# Fitting a Minibinder to TilS

A tryptophan, with its broad ring and its hydrogen-bonding NH, is the most distinctive residue at our site on the target, tRNA lysidine(34) synthetase TilS from Vibrio. Every structure and outcome we discuss comes from computation, and none has been measured.

Target sequence: RAIQTDTALLLPEQLGELTLSTNSEQATIAMPPHPELLRVTFNPEGLSAHPTTRNHSRKLKKLFQEYNVPSWLRRQIPILMYQDQVVAVGDLFVDQAFSGQDCELIWRKSL

Starting 75-residue minibinder: SELERLREFYELVKRDEEAGARFAIDFLREAGLYSEEVEAVIRRALRNFAEDGEPEEAGEFVRWFRSVVERLARQ

In silico complex, binder last:
């Protein structure tokens, strides 16, 4: 799914809303060169990321284990993508390649 | 034993996701906590647990459901 800055994206199946906010003093993400290519997926299969708090890249499966995410919750966490690269995973972490001060990914959960 | 009950719950959800959903929804209705939004959340969780859950996660799933009920009761 496409996402635009400062506009709430209604997530499916009562997952709430996702906003990429450019007006946050708590910004953690560097805006990529072509923001129109940003997409949201819920499918973690085959994806890898390098959280800013880690020393290396890992499969999302392993990262979900390290963040104590139960298996049945993993496919409902929105993943911000730039082409084939993970930018941020829900409210868990930002990938170090996209770390910066341009925006913040905000997940307003329904429950 | 509690382990046997949790294993039976796991096997039920793997075999009959709809039966698990109806049980949880009936519980919510009797508690006065039902809404279509909550139903959708519970059904997705049961579907994902049926697809991805491990037997040893049954206890954690039950605790998660209880935490949902507790949060709703505070609203």
């Amino acid at each position: 799914r496409a996402i635009q800055t400062d506009t709430a994206l209604l997530l499916p199946e009562q997952l709430g809303e996702l906003t990429l906010s450019t007006n946050s003093e708590q910004a953690t993400i560097a805006m990529p060169p072509h923001p129109e290519l940003l997409r949201v997926t819920f499918n973690p299969e085959g994806l890898s990321a390098h959280p800013t708090t880690r020393n290396h890249s890992r499969k999302l499966k392993k990262l979900f284990q390290e963040y104590n995410v139960p298996s049945w919750l993993r496919r409902q966490i929105p993943i911000l993508m730039y082409q084939d690269q993970v930018v941020a995973v829900g409210d868990l972490f930002v990938d170090q390649a996209f770390s910066g001060q341009d925006c913040e990914l905000i997940w307003r959960k329904s429950l | 034993s509690e382990l046997e009950r949790l294993r039976e719950f796991y096997e039920l959800v793997k075999r009959d996701e709809e039966a698990g959903a109806r049980f949880a929804i009936d519980f919510l209705r009797e508690a006065g906590l039902y809404s279509e939004e909550v139903e959708a959340v519970i059904r997705r969780a049961l579907r994902n647990f049926a697809e991805d859950g491990e037997p040893e996660e049954a206890g954690e799933f039950v605790r998660w459901f209880r935490s949902v009920v507790e949060r709703l009761a505070r609203q």

The target presents S71, W72 and L73 on a helix, and E13, Q14, L15, P70, R75, Q76 and L111 on loops. All other residues we name belong to the binder, which meets the site with helices 3 and 4. Each variant is made from, and compared with, the best design so far, called the parent.

## 1. F49L

Do we expect F49L to keep, gain or lose binding?

Result: It is predicted to lose binding, so the parent stays.

On helix 3, both phenylalanine and leucine lie against target W72, but a flat ring probably fits the tryptophan better. Elsewhere, W64 reaches target L73, while R47 loses its salt bridge to target E13.

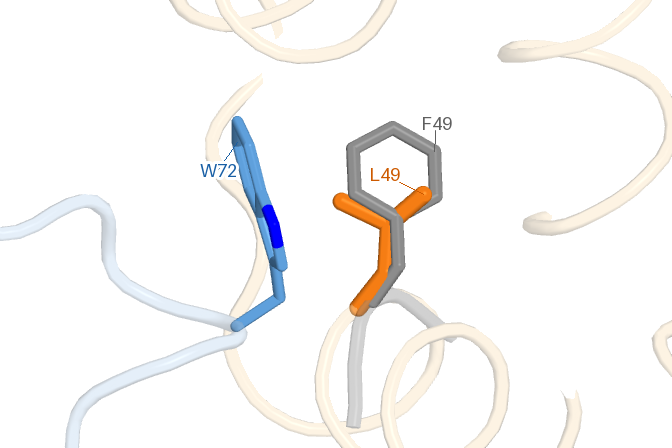
F49L beside target W72, with the old side chain gray, the new one orange and the target blue. Here and below, any dashes link polar atoms that lie close in one sampled model; the text counts only contacts that most of the models share.

## 2. N48H

In which direction, if any, does N48H move binding?

Result: Upward. Predicted binding improves, and this variant becomes the parent.

The helix 3 asparagine hydrogen-bonds to target R75 and the W72 backbone. Histidine instead rests against target W72, R75 and Q76, and hydrogen-bonds to Q76. Its ring may cover this patch more fully while remaining polar enough for it.

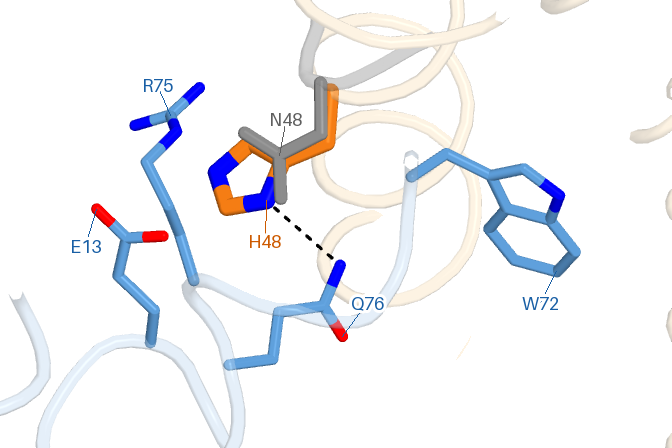
N48H with target E13, W72, R75 and Q76.

## 3. A45Q and V68F

True or false: would A45Q with V68F favor binding?

Result: True, the prediction improves, and both mutations enter the parent.

The original small residues hardly reach the target. Q45, on helix 3, now hydrogen-bonds to target W72 and Q76, while F68, on helix 4, meets target L111. H48 gives up its own bond to Q76. Each longer side chain plausibly finds a partner of matching polarity, but we cannot divide the credit.

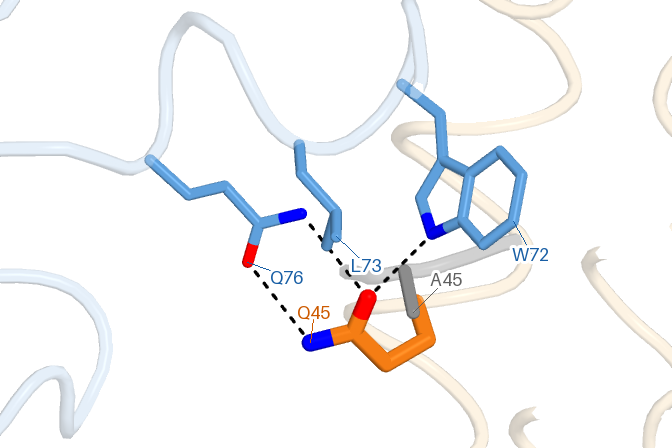
A45Q with target W72, L73 and Q76.

## 4. Q45R and H48Y

What is your call on Q45R with H48Y: keep, cut or indifferent?

Result: Cut, since modelled binding worsens.

R45 retains a hydrogen bond to target Q76 and lies against W72 and L73, but the bond to W72 disappears. Y48 hydrogen-bonds to target E13, as histidine does in this parent, yet leaves W72. Either change in the grip on the tryptophan could be responsible.

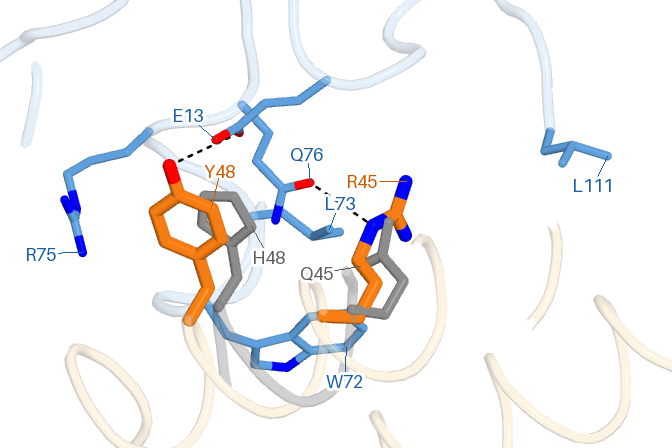
Q45R and H48Y among target E13, W72, L73, R75, Q76 and L111.

## 5. A40I

How does A40I affect binding?

Result: It boosts predicted binding, and we carry it forward.

Alanine on helix 3 only grazes target Q14, whereas isoleucine settles against E13 and Q14. Even polar residues have carbon stems that a hydrophobic group can cover. R44 also gains a hydrogen bond to the target's Q14 backbone, suggesting a better seat for this loop.

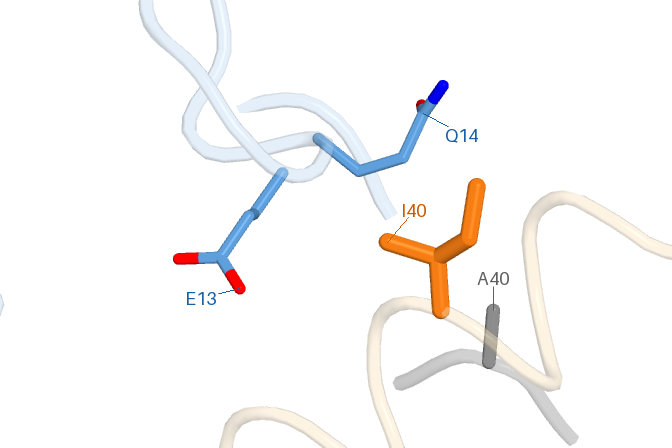
A40I beside target E13 and Q14.

## 6. F61Y

Should F61Y keep, gain or lose binding?

Result: A loss is expected, and F61 stays.

Both rings contact target W72 from helix 4, and nothing else changes, so the contacts do not explain the loss. One possibility is that the added hydroxyl is partly buried without a partner.

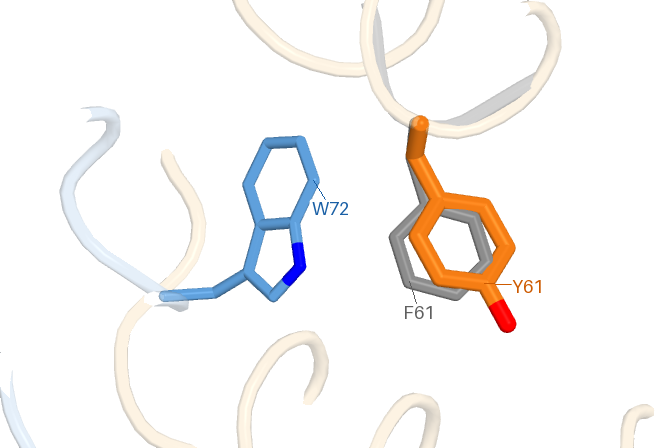
F61Y next to target W72.

## 7. E57N

Which way, if at all, does binding shift with E57N?

Result: Steeply downward in the prediction, so we retain E57.

From helix 4, glutamate hydrogen-bonds to both the backbone and the side chain of target S71. Asparagine still touches W72 but makes neither bond, and a new backbone bond from binder D52 to S71 does not make up the difference. Lost reach, lost charge or both may matter.

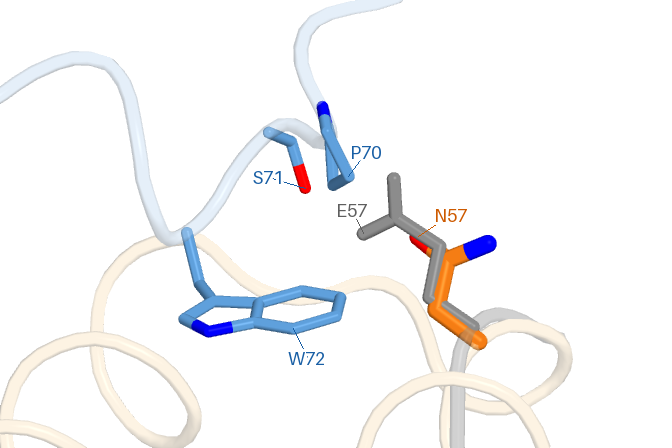
E57N with target P70, S71 and W72.

## 8. R44Y

Is it true or false that R44Y favors binding?

Result: False. It is predicted to disfavor binding strongly, and the parent stands.

R44, on helix 3, hydrogen-bonds to target Q76 and to the backbone at E13 and Q14. Tyrosine preserves the packing against E13, L15 and Q76 but none of those bonds. Filling the space seems insufficient without arginine's fan of donors.

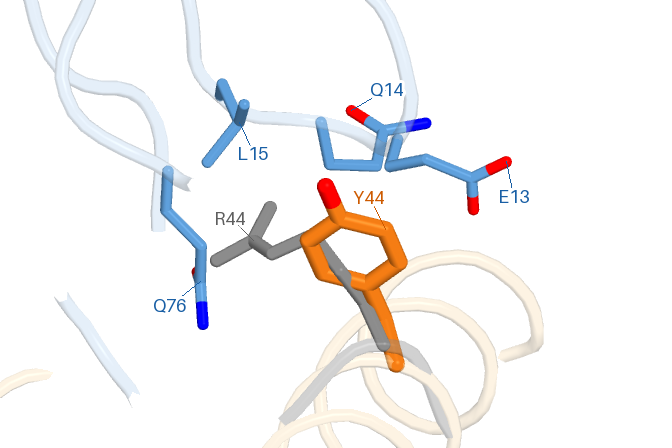
R44Y among target E13, Q14, L15 and Q76.

## 9. E57D

Would you keep E57D, cut it, or be indifferent?

Result: Cut it, because computed binding weakens.

Aspartate preserves the charge and the contact with target W72, but it is one carbon shorter and loses both hydrogen bonds to S71. We can infer that charge alone is not enough here, and that reach matters.

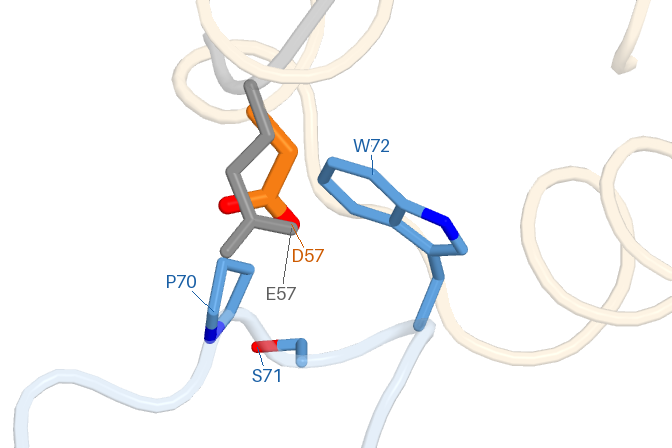
E57D near target P70, S71 and W72.

## 10. D52A and F61Q

Briefly, what do D52A and F61Q do to binding?

Result: They erode predicted binding, and neither is adopted.

Alanine removes the salt bridge from D52, on helix 3, to target R75. Q61 still meets target W72, but offers a polar amide in place of an aromatic face. Either could be costly, and this variant cannot separate them.

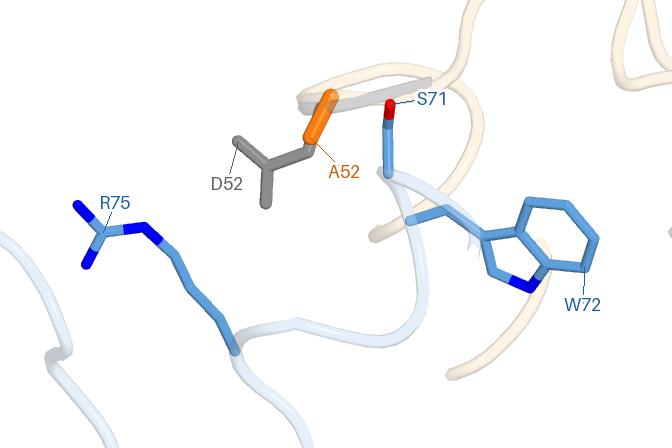
D52A with target S71, W72 and R75.

## 11. Q45A and H48N

Is Q45A with H48N likely to keep, gain or lose binding?

Result: The predicted loss is large, so Q45 and H48 remain.

Both positions return to their starting residues. Alanine cannot hydrogen-bond to target W72 or Q76, and asparagine touches W72 without covering R75 or Q76. Because I40 and F68 are still present, the pair at 45 and 48 appears to matter in its own right.

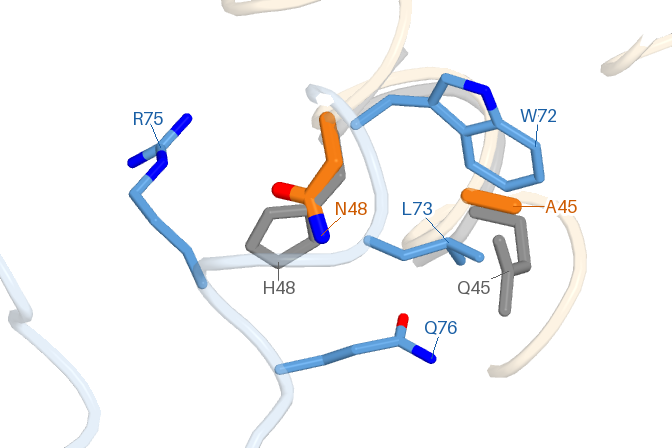
Q45A and H48N beside target W72, L73, R75 and Q76.

## 12. R44L and R47Q

In which direction, if any, do R44L and R47Q take binding?

Result: Downward, by a wide computed margin, and we discard both.

Leucine touches only target E13 and makes none of R44's hydrogen bonds. One helical turn away, Q47 loses the salt bridge to E13 and finds no lasting partner. I40 also leaves the loop. Removing both positive charges beside an acidic residue probably loosens this whole region.

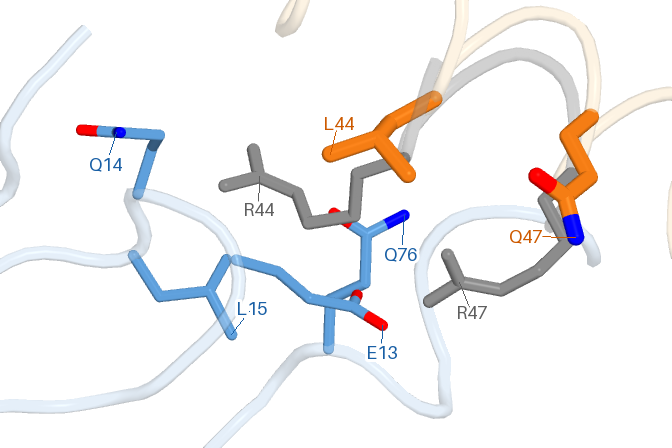
R44L and R47Q with target E13, Q14, L15 and Q76.

## 13. V38I and H48R

True or false: would V38I with H48R improve on the parent?

Result: False. Modelled binding is far worse, and the parent is unchanged.

Position 38, on helix 3, only brushes target L111 with either residue. R48 gains a salt bridge to target E13 but brings its positive charge near R75, while E37 and I40 lose their loop contacts. Repulsion is a reasonable suspect, though the mutations are not separated.

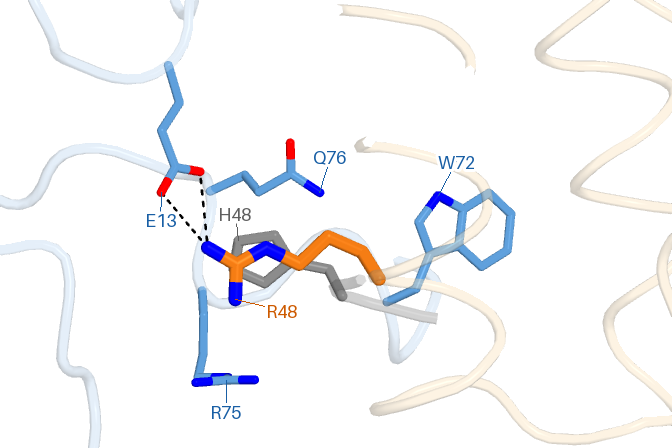
H48R among target E13, W72, R75 and Q76.

## 14. R44M and E57V

Keep, cut or indifferent: where do you put R44M with E57V?

Result: Cut, as predicted binding falls sharply.

Methionine contacts only target E13, and valine scarcely reaches S71 or W72. Neither hydrophobic side chain replaces the hydrogen bonds it removes. New bonds from H48 to target E13 and from D52 to target S71 apparently cannot compensate.

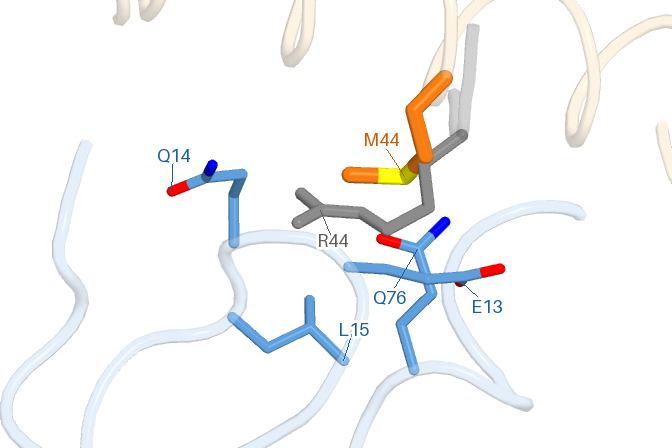
R44M near target E13, Q14, L15 and Q76.

## 15. E37L

How would you sum up the effect of E37L?

Result: It severely erodes computed binding, so E37 stays.

In the parent, this helix 3 glutamate leans on target Q14. With leucine, the prediction finds no reliable arrangement of the complex, so we have no new contacts from which to explain the loss.

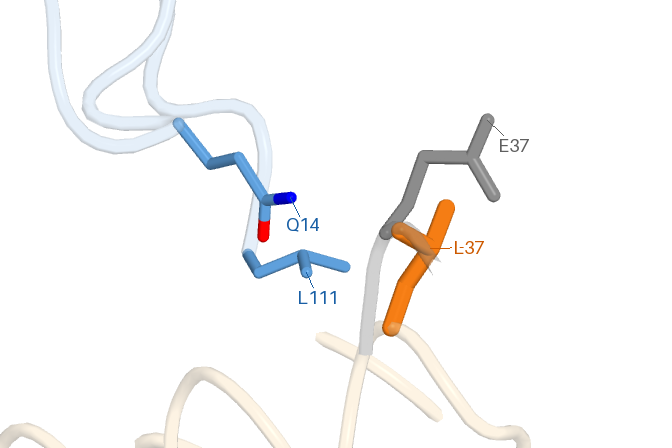
E37L with target Q14 and L111.

## 16. I40V

Do you expect I40V to keep, gain or lose binding?

Result: It is predicted to keep about the same binding, and the parent retains I40.

Valine covers target E13 and Q14 much as isoleucine does. A branched hydrophobic group larger than alanine seems sufficient, with isoleucine's extra carbon adding little.

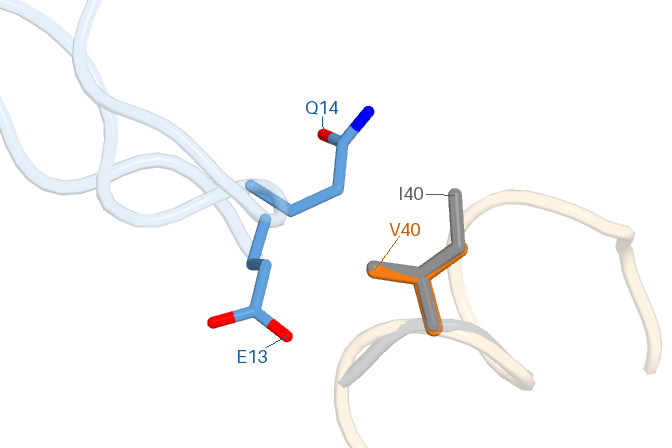
I40V beside target E13 and Q14.

## 17. R44E

Does R44E send binding up, down or nowhere?

Result: Far down in the prediction, and R44 remains.

Glutamate gives up arginine's hydrogen bonds and places a negative charge beside target E13. E37 and I40 lose their hold on the loop too. Repulsion probably adds to the problem shared by every replacement we have seen here, the missing bonds to the target backbone and Q76.

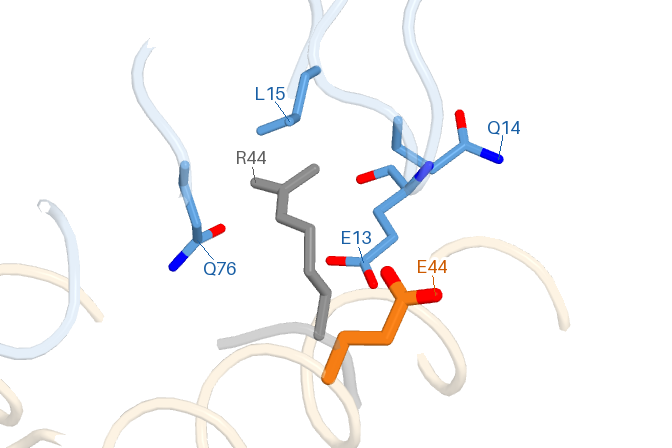
R44E with target E13, Q14, L15 and Q76.

## 18. E37W

True or false: does E37W favor binding?

Result: False. Expected binding is much weaker, and we set it aside.

Tryptophan contacts target Q14 and L111, and binder R71 also reaches L111. However, V41 leaves target L111, I40 leaves E13, and Q45 loses its bond to W72. The bulky ring may gain its contacts by unseating helix 3, though leucine's loss suggests that glutamate's polarity could matter too.

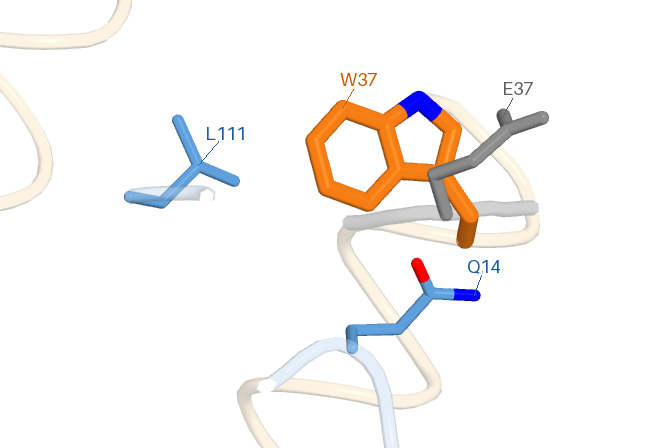
E37W next to target Q14 and L111.

## 19. E60K

What is your verdict on E60K: keep, cut or indifferent?

Result: Cut, for modelled binding worsens greatly.

On helix 4, glutamate lies against target P70 and W72. Lysine keeps only W72, and R44 loses its bond to the target's Q14 backbone. E60 has no salt bridge to break, so these contacts explain the size of the loss only in part.

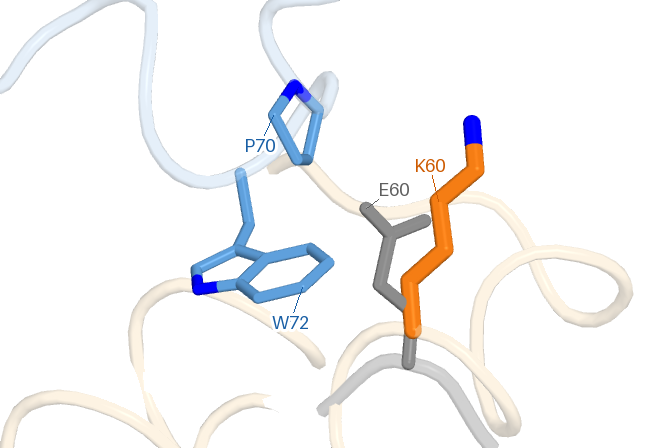
E60K beside target P70 and W72.

## What does this target want?

The best design is variant 5, which carries A40I, A45Q, N48H and V68F. It is predicted to bind far better than the start, with a confidently modelled interface.

Final sequence: SELERLREFYELVKRDEEAGARFAIDFLREAGLYSEEVEIVIRRQLRHFAEDGEPEEAGEFVRWFRSFVERLARQ

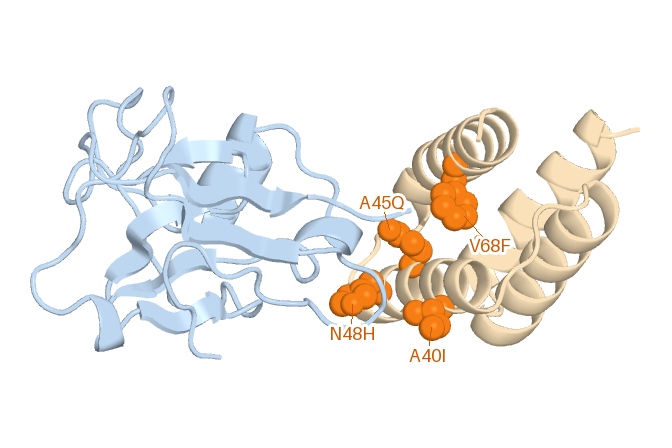
The final complex, with the target pale blue, the binder pale orange and the side chains that differ from the start as orange spheres.

The predictions favor surrounding target W72 with rings and well-placed polar groups: phenylalanines at binder positions 49 and 61, histidine at 48, and a hydrogen-bonding glutamine at 45. Phenylalanine at 68 covers target L111, although neither it nor Q45 is tested alone.

They also favor long polar side chains on either side of this core. Arginine at 44 bonds to the target's E13 and Q14 backbone, and glutamate at 57 reaches S71. Isoleucine or valine suits position 40, and glutamate is preferred at 37 and 60, for less clear reasons. R47 and D52 pair with target E13 and R75, though their value is suggested only by double mutations.

What should we avoid? The predictions go against shortening 57, trading the donors at 44 for hydrophobic bulk, putting leucine or tryptophan at 37, reversing the charge at 60, and bringing like charges near target E13 or R75. Beside W72, even the conservative F49L and F61Y weaken predicted binding, so preserving a contact does not guarantee preserving its value.